Biochemist: The target is bacterial RuvA, a subunit of the Holliday junction branch migration complex. Its sequence is: MIGLLRGKVIFKQAPELLLEVHGVGYELQASMNTFYGLPSDRAAEVTLYTHFVVREDAQTLFGFSTQEERALFRHLLKVNGIGPKMALAIVSGMTATEFASFVHAGDATALSRIPGVGKKTAERLIIEMRDRLPKTEDSATTRSPQGALATPENPLSATDEAMNALLALGYKPAQASKMIAPLENTELSVEEIIRQALRSSLK

The starting design is a 75-residue minibinder: GALREFAEEYLDFFEKQGLLDNYYALVFFFRKARRYAEENDDDDDDDDDDRKRIMEEALDLFWDLLQERRRRRRR

Predicted starting complex, target first:
Amino acid sequence: MIGLLRGKVIFKQAPELLLEVHGVGYELQASMNTFYGLPSDRAAEVTLYTHFVVREDAQTLFGFSTQEERALFRHLLKVNGIGPKMALAIVSGMTATEFASFVHAGDATALSRIPGVGKKTAERLIIEMRDRLPKTEDSATTRSPQGALATPENPLSATDEAMNALLALGYKPAQASKMIAPLENTELSVEEIIRQALRSSLK
Amino acid sequence: GALREFAEEYLDFFEKQGLLDNYYALVFFFRKARRYAEENDDDDDDDDDDRKRIMEEALDLFWDLLQERRRRRRR
């Protein structure tokens, strides 16, 4: 219904912004990619591609700086188990190109680590979206890393989850293993292991 | 500075989505910071240490801010 708005940002506090268009203030939610690209300048004009969600008790307008990002958001909403908040989190955490490379590589493991996305949803996402996403240089040559999967009978250890996160960031299995190895016998949380591994990779 | 504003905006976003305790907030932030550093790196200048230092600072700042927000939420 509403496909595009052009105006001035009156107020912004992620993920929310107020866009004034010819005297009308539109409340929108934006991805972090879109939000980070907004001008800090008060008077600069902004064009946003929009998606309007109408529910029984609420109406929400979503704004994107590119049609490609909005297209990804719309496709994500079609996947069972992915609502608007999760779809916005996904497009905020990676570009459409990055997401497309995971989909084209068939990397259900990487997709399933996204909160609210299980293995079945990740596999459905790959099947439904592979032909609708542009190929990237990375997906043309990238092999899908084989990370460990959590099951009810075999939950992931902290180091397994940290390994999966590093693979999702594009580290090769051998490199990620080397980064994790000093941390394997620690009582650190998954998040602390990831942080220290990443920090060590920058030295 | 710009790094702090960048980290604060990401943390605001994840906090409002109820994802502040999700370790993927760190993964998403690192991916974005790396992409930003790569796009703003001077290819004629092979000073890779400046990019790594910026990334290390960003990671440390994000971690500190994340822990601070988690503490304030807890009562």

How does it sit?

Structural biologist: Binder helix 1 lies against target M32, Y36 and S92. Helix 2 reaches target G93, L169 and I194, and helix 3 runs along the target helix bearing E191, R199 and L202. All the structures and outcomes here are model predictions, untested by experiment.

Biochemist: The first round changes the binder's own Y36, in helix 2, which has no steady target contact. Estimate whether Y36->W improves, impairs or maintains binding.

Structural biologist: It likely maintains it, by the prediction. Tryptophan finds no lasting partner either, so the extra ring probably has nothing to offer. We keep the starting design.

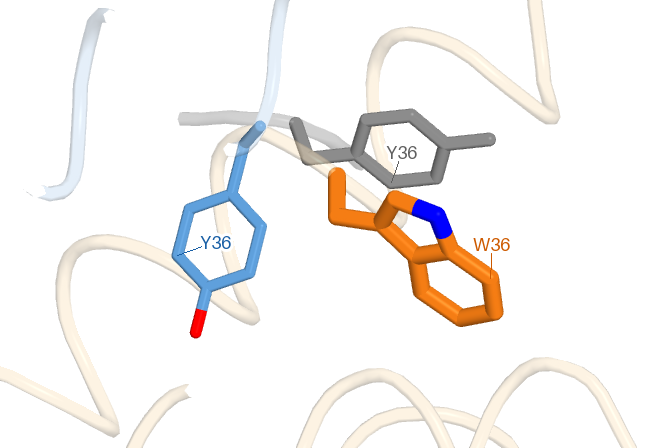
Binder Y36->W and the target's own Y36, with the old side chain gray, the new one orange and the target blue. Throughout, dashed lines are the polar contacts of just the one model drawn; some don't hold up in repeat predictions, and the text doesn't count them.

Biochemist: Next come E9->K, R31->D, K32->R and R70->Q together. E9 grazes target A14, M32, F35 and Y36. R31 rests on target E98 and L169 and hydrogen-bonds to the A168 backbone. K32 bonds to target N33, and R70 forms a salt bridge with target E191. Does this set weaken binding?

Structural biologist: Yes, it is predicted to, so we drop it. No reliable bound arrangement emerges. Putting an acid near target E98 and removing the charge paired with E191 could both hurt, but the changes can't be separated.

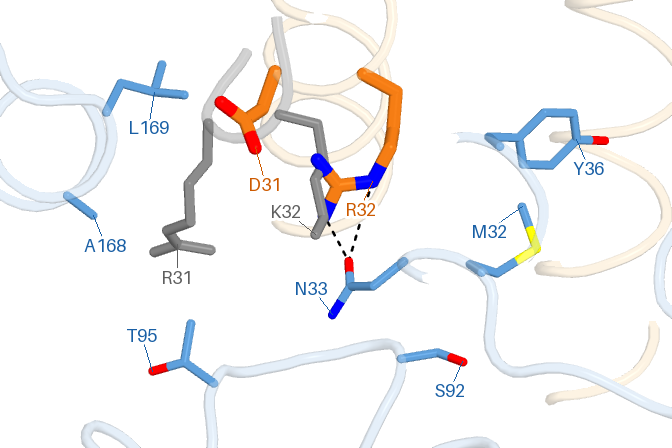
Binder R31->D and K32->R, with target N33, S92, A168 and L169.

Biochemist: Binder F30, in helix 2, leans on target L169 and L198. With F30->I, does the binder become less sticky?

Structural biologist: Yes, less sticky in the prediction, and its placement becomes uncertain. Isoleucine is hydrophobic too, but it is shorter and branches next to the backbone, so it may fit poorly against those leucines. F30 stays.

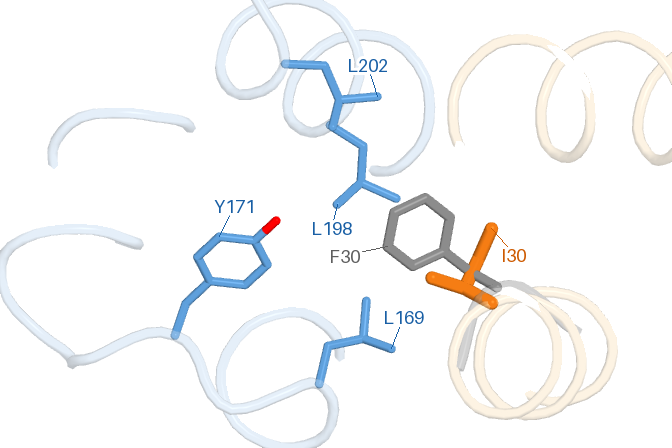
Binder F30->I, with target L169, Y171, L198 and L202.

Biochemist: Binder V27, a turn earlier, also touches target L169. Tell me whether V27->D binds better or worse than the best design so far.

Structural biologist: Worse, as modelled, with no dependable docking. A carboxylate beside a leucine would probably lose water without gaining a polar partner. Valine stays.

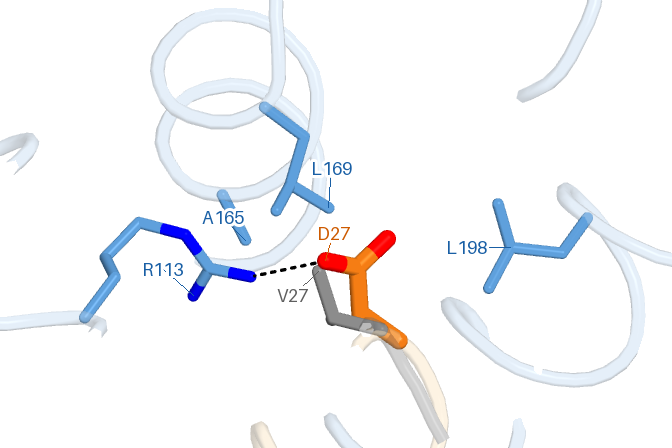
Binder V27->D, with target R113, A165, L169 and L198.

Biochemist: Binder R34, further along helix 2, hydrogen-bonds to the backbone of target L169. Does binding get worse or better with R34->Y?

Structural biologist: Much worse, the prediction says, and the binder has no convincing position. Arginine can donate a hydrogen bond from the end of a flexible chain, which a rigid ring presumably can't reproduce here. We keep R34.

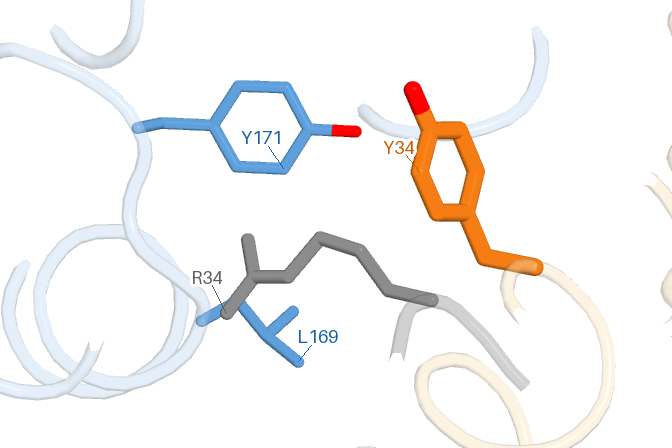
Binder R34->Y, with target L169 and Y171.

Biochemist: In helix 1, binder Y10 sits on target M32 and hydrogen-bonds to the S92 backbone. Can I order Y10->W without worrying about losing binding?

Structural biologist: On the prediction, yes: binding should improve. W10 gives up that hydrogen bond but covers both target M32 and Y36, and the broader ring probably suits this hydrophobic patch. Binder E9 also gains a bond to target Y36, though binder R31 and L59 slip off target E98 and R195. This becomes the best design so far.

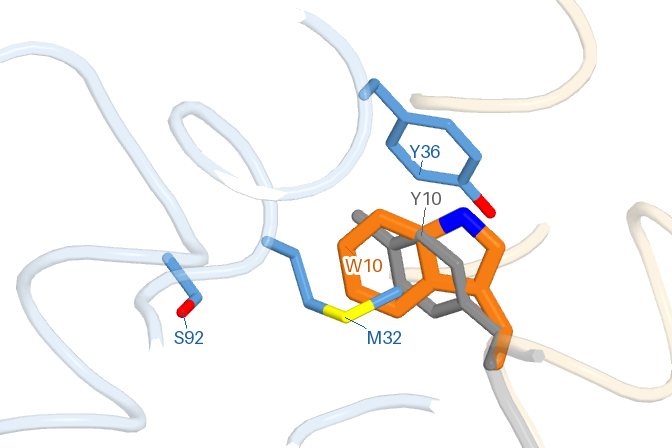
Binder Y10->W, with target M32, Y36 and S92.

Biochemist: Binder N22, in the loop before helix 2, rests against target P115. What is your estimate for N22->S?

Structural biologist: Predicted binding holds about steady. Serine only brushes target P115 and E191, while binder Y23 settles against target E161. The asparagine's contact seems to matter little, but with no clear gain we leave it.

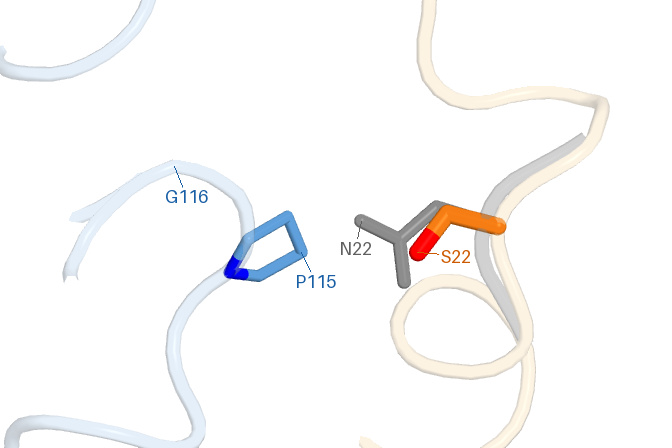
Binder N22->S, with target P115 and G116.

Biochemist: Now F6->V, K16->N and K52->E. In helix 1, F6 lies on target Y36, and K16 touches target P15 and E16, forming a salt bridge with the latter. K52, in helix 3, touches target L202. Do these weaken binding?

Structural biologist: Yes, the predicted loss is large, and no trustworthy complex forms. Losing an aromatic contact and a salt bridge could both contribute, but this round can't assign the blame. None is kept.

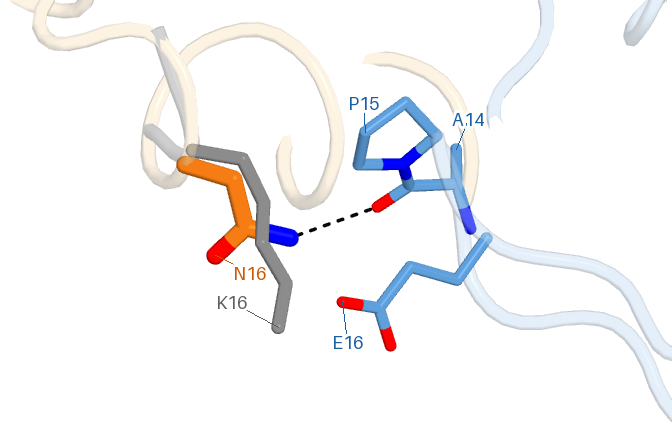
Binder K16->N, with target A14, P15 and E16.

Biochemist: Take F6->A, E9->L, V27->I and K52->R. F6 and K52 have those same partners. E9 touches target A14 and bonds to Y36, and V27 meets target L169 and I194. Does the binder become less sticky?

Structural biologist: Yes, far less in the model, again without a reliable placement, so the set is discarded. Both sets that shrink F6 fare badly, which hints that its ring matters. Both also alter K52, though, so that remains a guess.

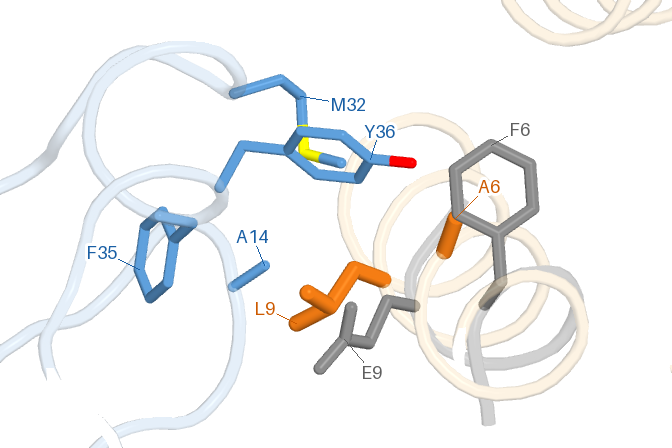
Binder E9->L and F6->A, with target A14, M32, F35 and Y36.

Biochemist: Back to binder R34 and its bond to the target L169 backbone. Is R34->E better or worse than the best design so far?

Structural biologist: Worse, by the prediction. Glutamate holds no steady target contact, and binder E56 loses touch with target L202. A carboxylate can't donate a hydrogen bond to a backbone carbonyl, which likely explains the loss. Arginine stays.

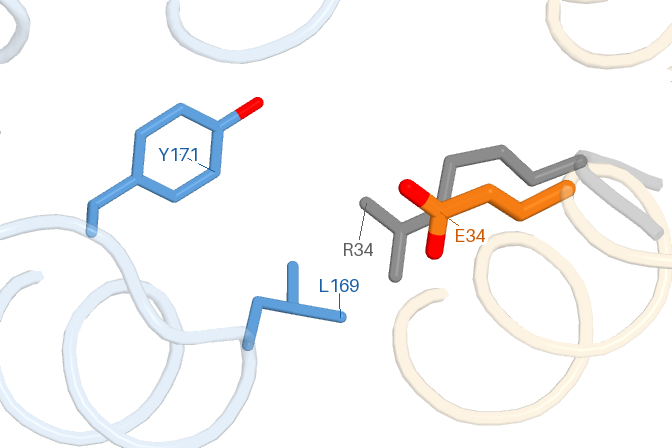
Binder R34->E, with target L169 and Y171.

Biochemist: Binder F30 now contacts target L169, L198 and L202. Does binding get worse or better with F30->M?

Structural biologist: Better, most likely, according to the model. Methionine touches those leucines only lightly. Binder R31 gains a bond to the target A168 backbone, while binder E56 loses its salt bridge to target R199 and its contact with L202. These contacts don't readily explain the gain. Perhaps a flexible, unbranched chain settles in more easily than phenylalanine or isoleucine. M30 is carried forward.

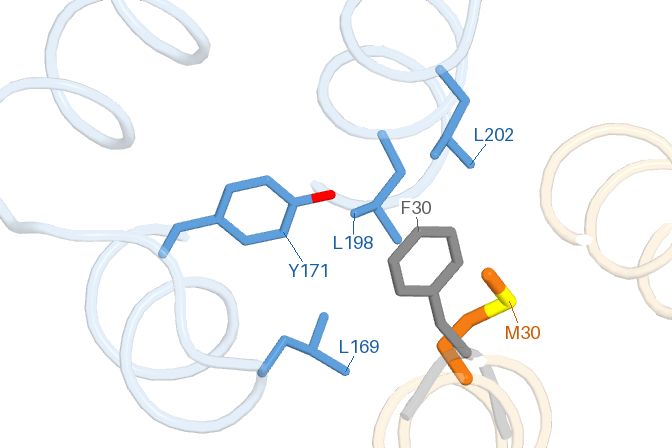
Binder F30->M, with target L169, Y171, L198 and L202.

Biochemist: Consider K16->N, R34->Q and M55->Q. K16 touches target P15 and pairs with E16, R34 bonds to the target L169 backbone, and M55, in helix 3, meets target L202. Can I order this without losing binding?

Structural biologist: No, predicted binding drops, so we pass on it. Q34 keeps the backbone bond and Q55 still meets L202. N16 stays on P15 and bonds through its backbone to target K85, but the salt bridge goes. Binder Y24 and R31 lose bonds to the target R113 and G93 backbones, and W10 replaces E9 in bonding to target Y36. The lost polar contacts may be the cost.

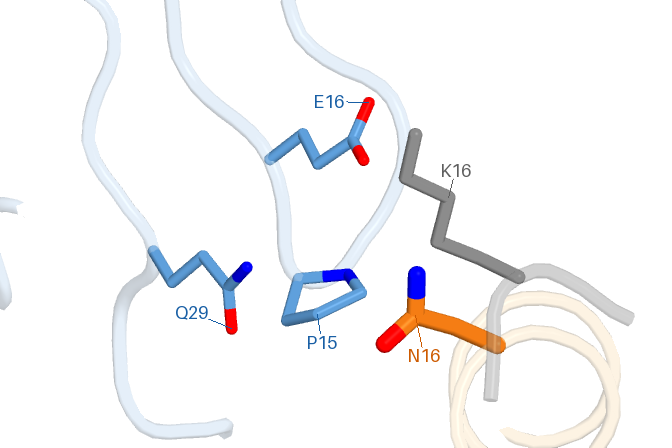
Binder K16->N, with target P15, E16 and Q29.

Biochemist: Then estimate K16->N alone, replacing the lysine that sits by target P15 and E16.

Structural biologist: It is predicted to impair binding. N16 again trades the salt bridge for a backbone bond to target K85. Binder Y24 and R31 lose the same bonds, and W10 leaves target S92. New contacts with target F35, P115 and I194 apparently don't compensate. In this setting the charge pair seems useful, and this change could account for the previous round's loss. K16 stays.

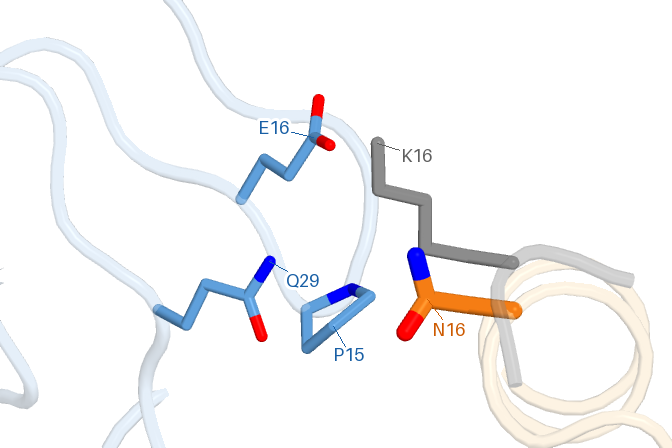
Binder K16->N, with target P15, E16 and Q29.

Biochemist: Next are E9->D, K16->N, Y24->N and F28->M. E9 contacts target A14 and Y36, and K16 target P15 and E16. In helix 2, Y24 lies along target R113, I114 and P115, bonding to the R113 backbone, and F28 covers target A89, I90 and G93. Does this weaken binding?

Structural biologist: No, it is predicted to strengthen it, and all four changes are kept. D9 rests on target F35 and Y36, and N16 behaves as before. N24 hydrogen-bonds to target R113 and the S112 backbone, while M28 reaches target G93, I114 and P115. Binder D12 picks up target Q13 and A14, although binder R31 and K32 lose polar contacts.

Replacing both rings may let helix 2 fit the target's P115 loop better, but no single change can take the credit. Since K16->N is unfavorable alone, its companions either outweigh it or alter its effect.

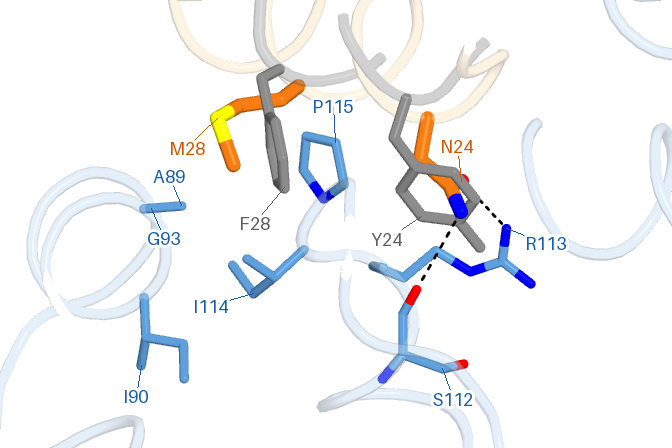
Binder Y24->N and F28->M, with target A89, G93, S112, R113, I114 and P115.

Biochemist: What about R31->M, M55->Q and E56->G? R31 now just leans on target L169, while M55 and E56 both touch target L202. Does the binder become less sticky?

Structural biologist: No, it becomes stickier in the prediction, and we keep the set. M31 spreads across target R113, A168 and L169. Q55 stays on L202, which G56 hardly reaches. Binder V27 gains target A165, and K52 gains L202. Methionine may suit a largely nonpolar spot beside a target arginine, but the changes' shares are unknown.

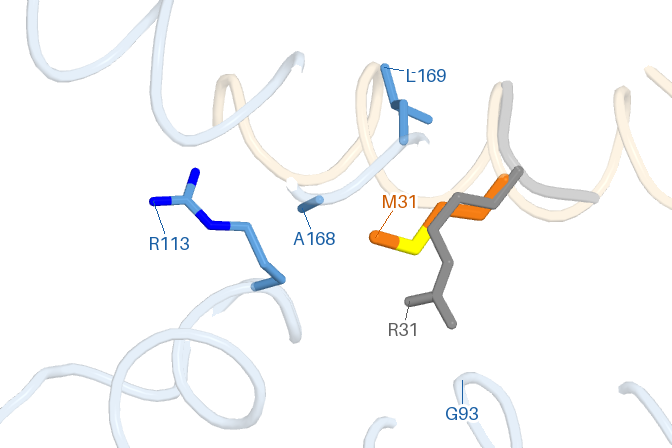
Binder R31->M, with target G93, R113, A168 and L169.

Biochemist: Which design is best overall?

Structural biologist: That one. Its interface is confidently modelled, and it is predicted to bind far better than the start. Its sequence is: GALREFAEDWLDFFENQGLLDNYNALVMFMMKARRYAEENDDDDDDDDDDRKRIQGEALDLFWDLLQERRRRRRR

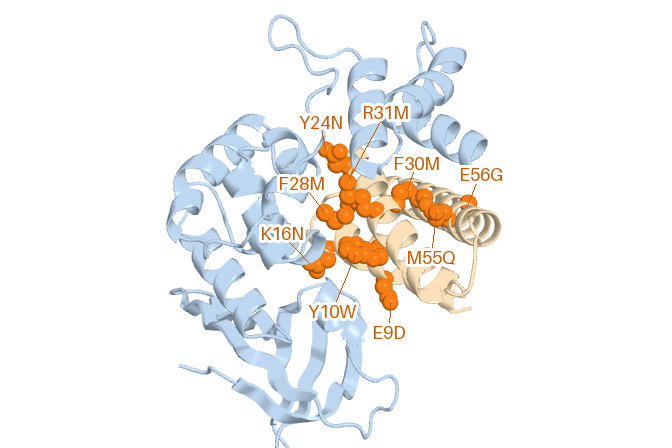
The final complex, with the target pale blue, the binder pale orange and side chains that differ from the start as orange spheres.

Biochemist: So what does this target want from a binder?

Structural biologist: The predictions favor aromatics on binder helix 1: W10 over target M32 and Y36, probably with F6 beside it. On helix 2, they favor flexible methionine at 30 and nonpolar valine at 27, around target A165 and L169, plus arginine at 34 to bond to the L169 backbone. Binder N24, M28 and M31 fit around target R113 and P115, but are supported only within sets, as are D9, N16, Q55 and G56.

Other binder residues hold contacts in both the starting and final designs, though none is changed alone. F13 sits among target P15, M32, L88 and A89, and Y23 and L26 meet target I194. L59 and W63 lie along the target's last helix, where binder D60 and R70 form salt bridges with R199 and E191.

The predictions argue against aspartate at binder position 27, isoleucine at 30, tyrosine or glutamate at 34, and K16->N by itself. Shrinking F6 looks risky too, while the swaps tried at binder positions 22 and 36 offer no clear gain.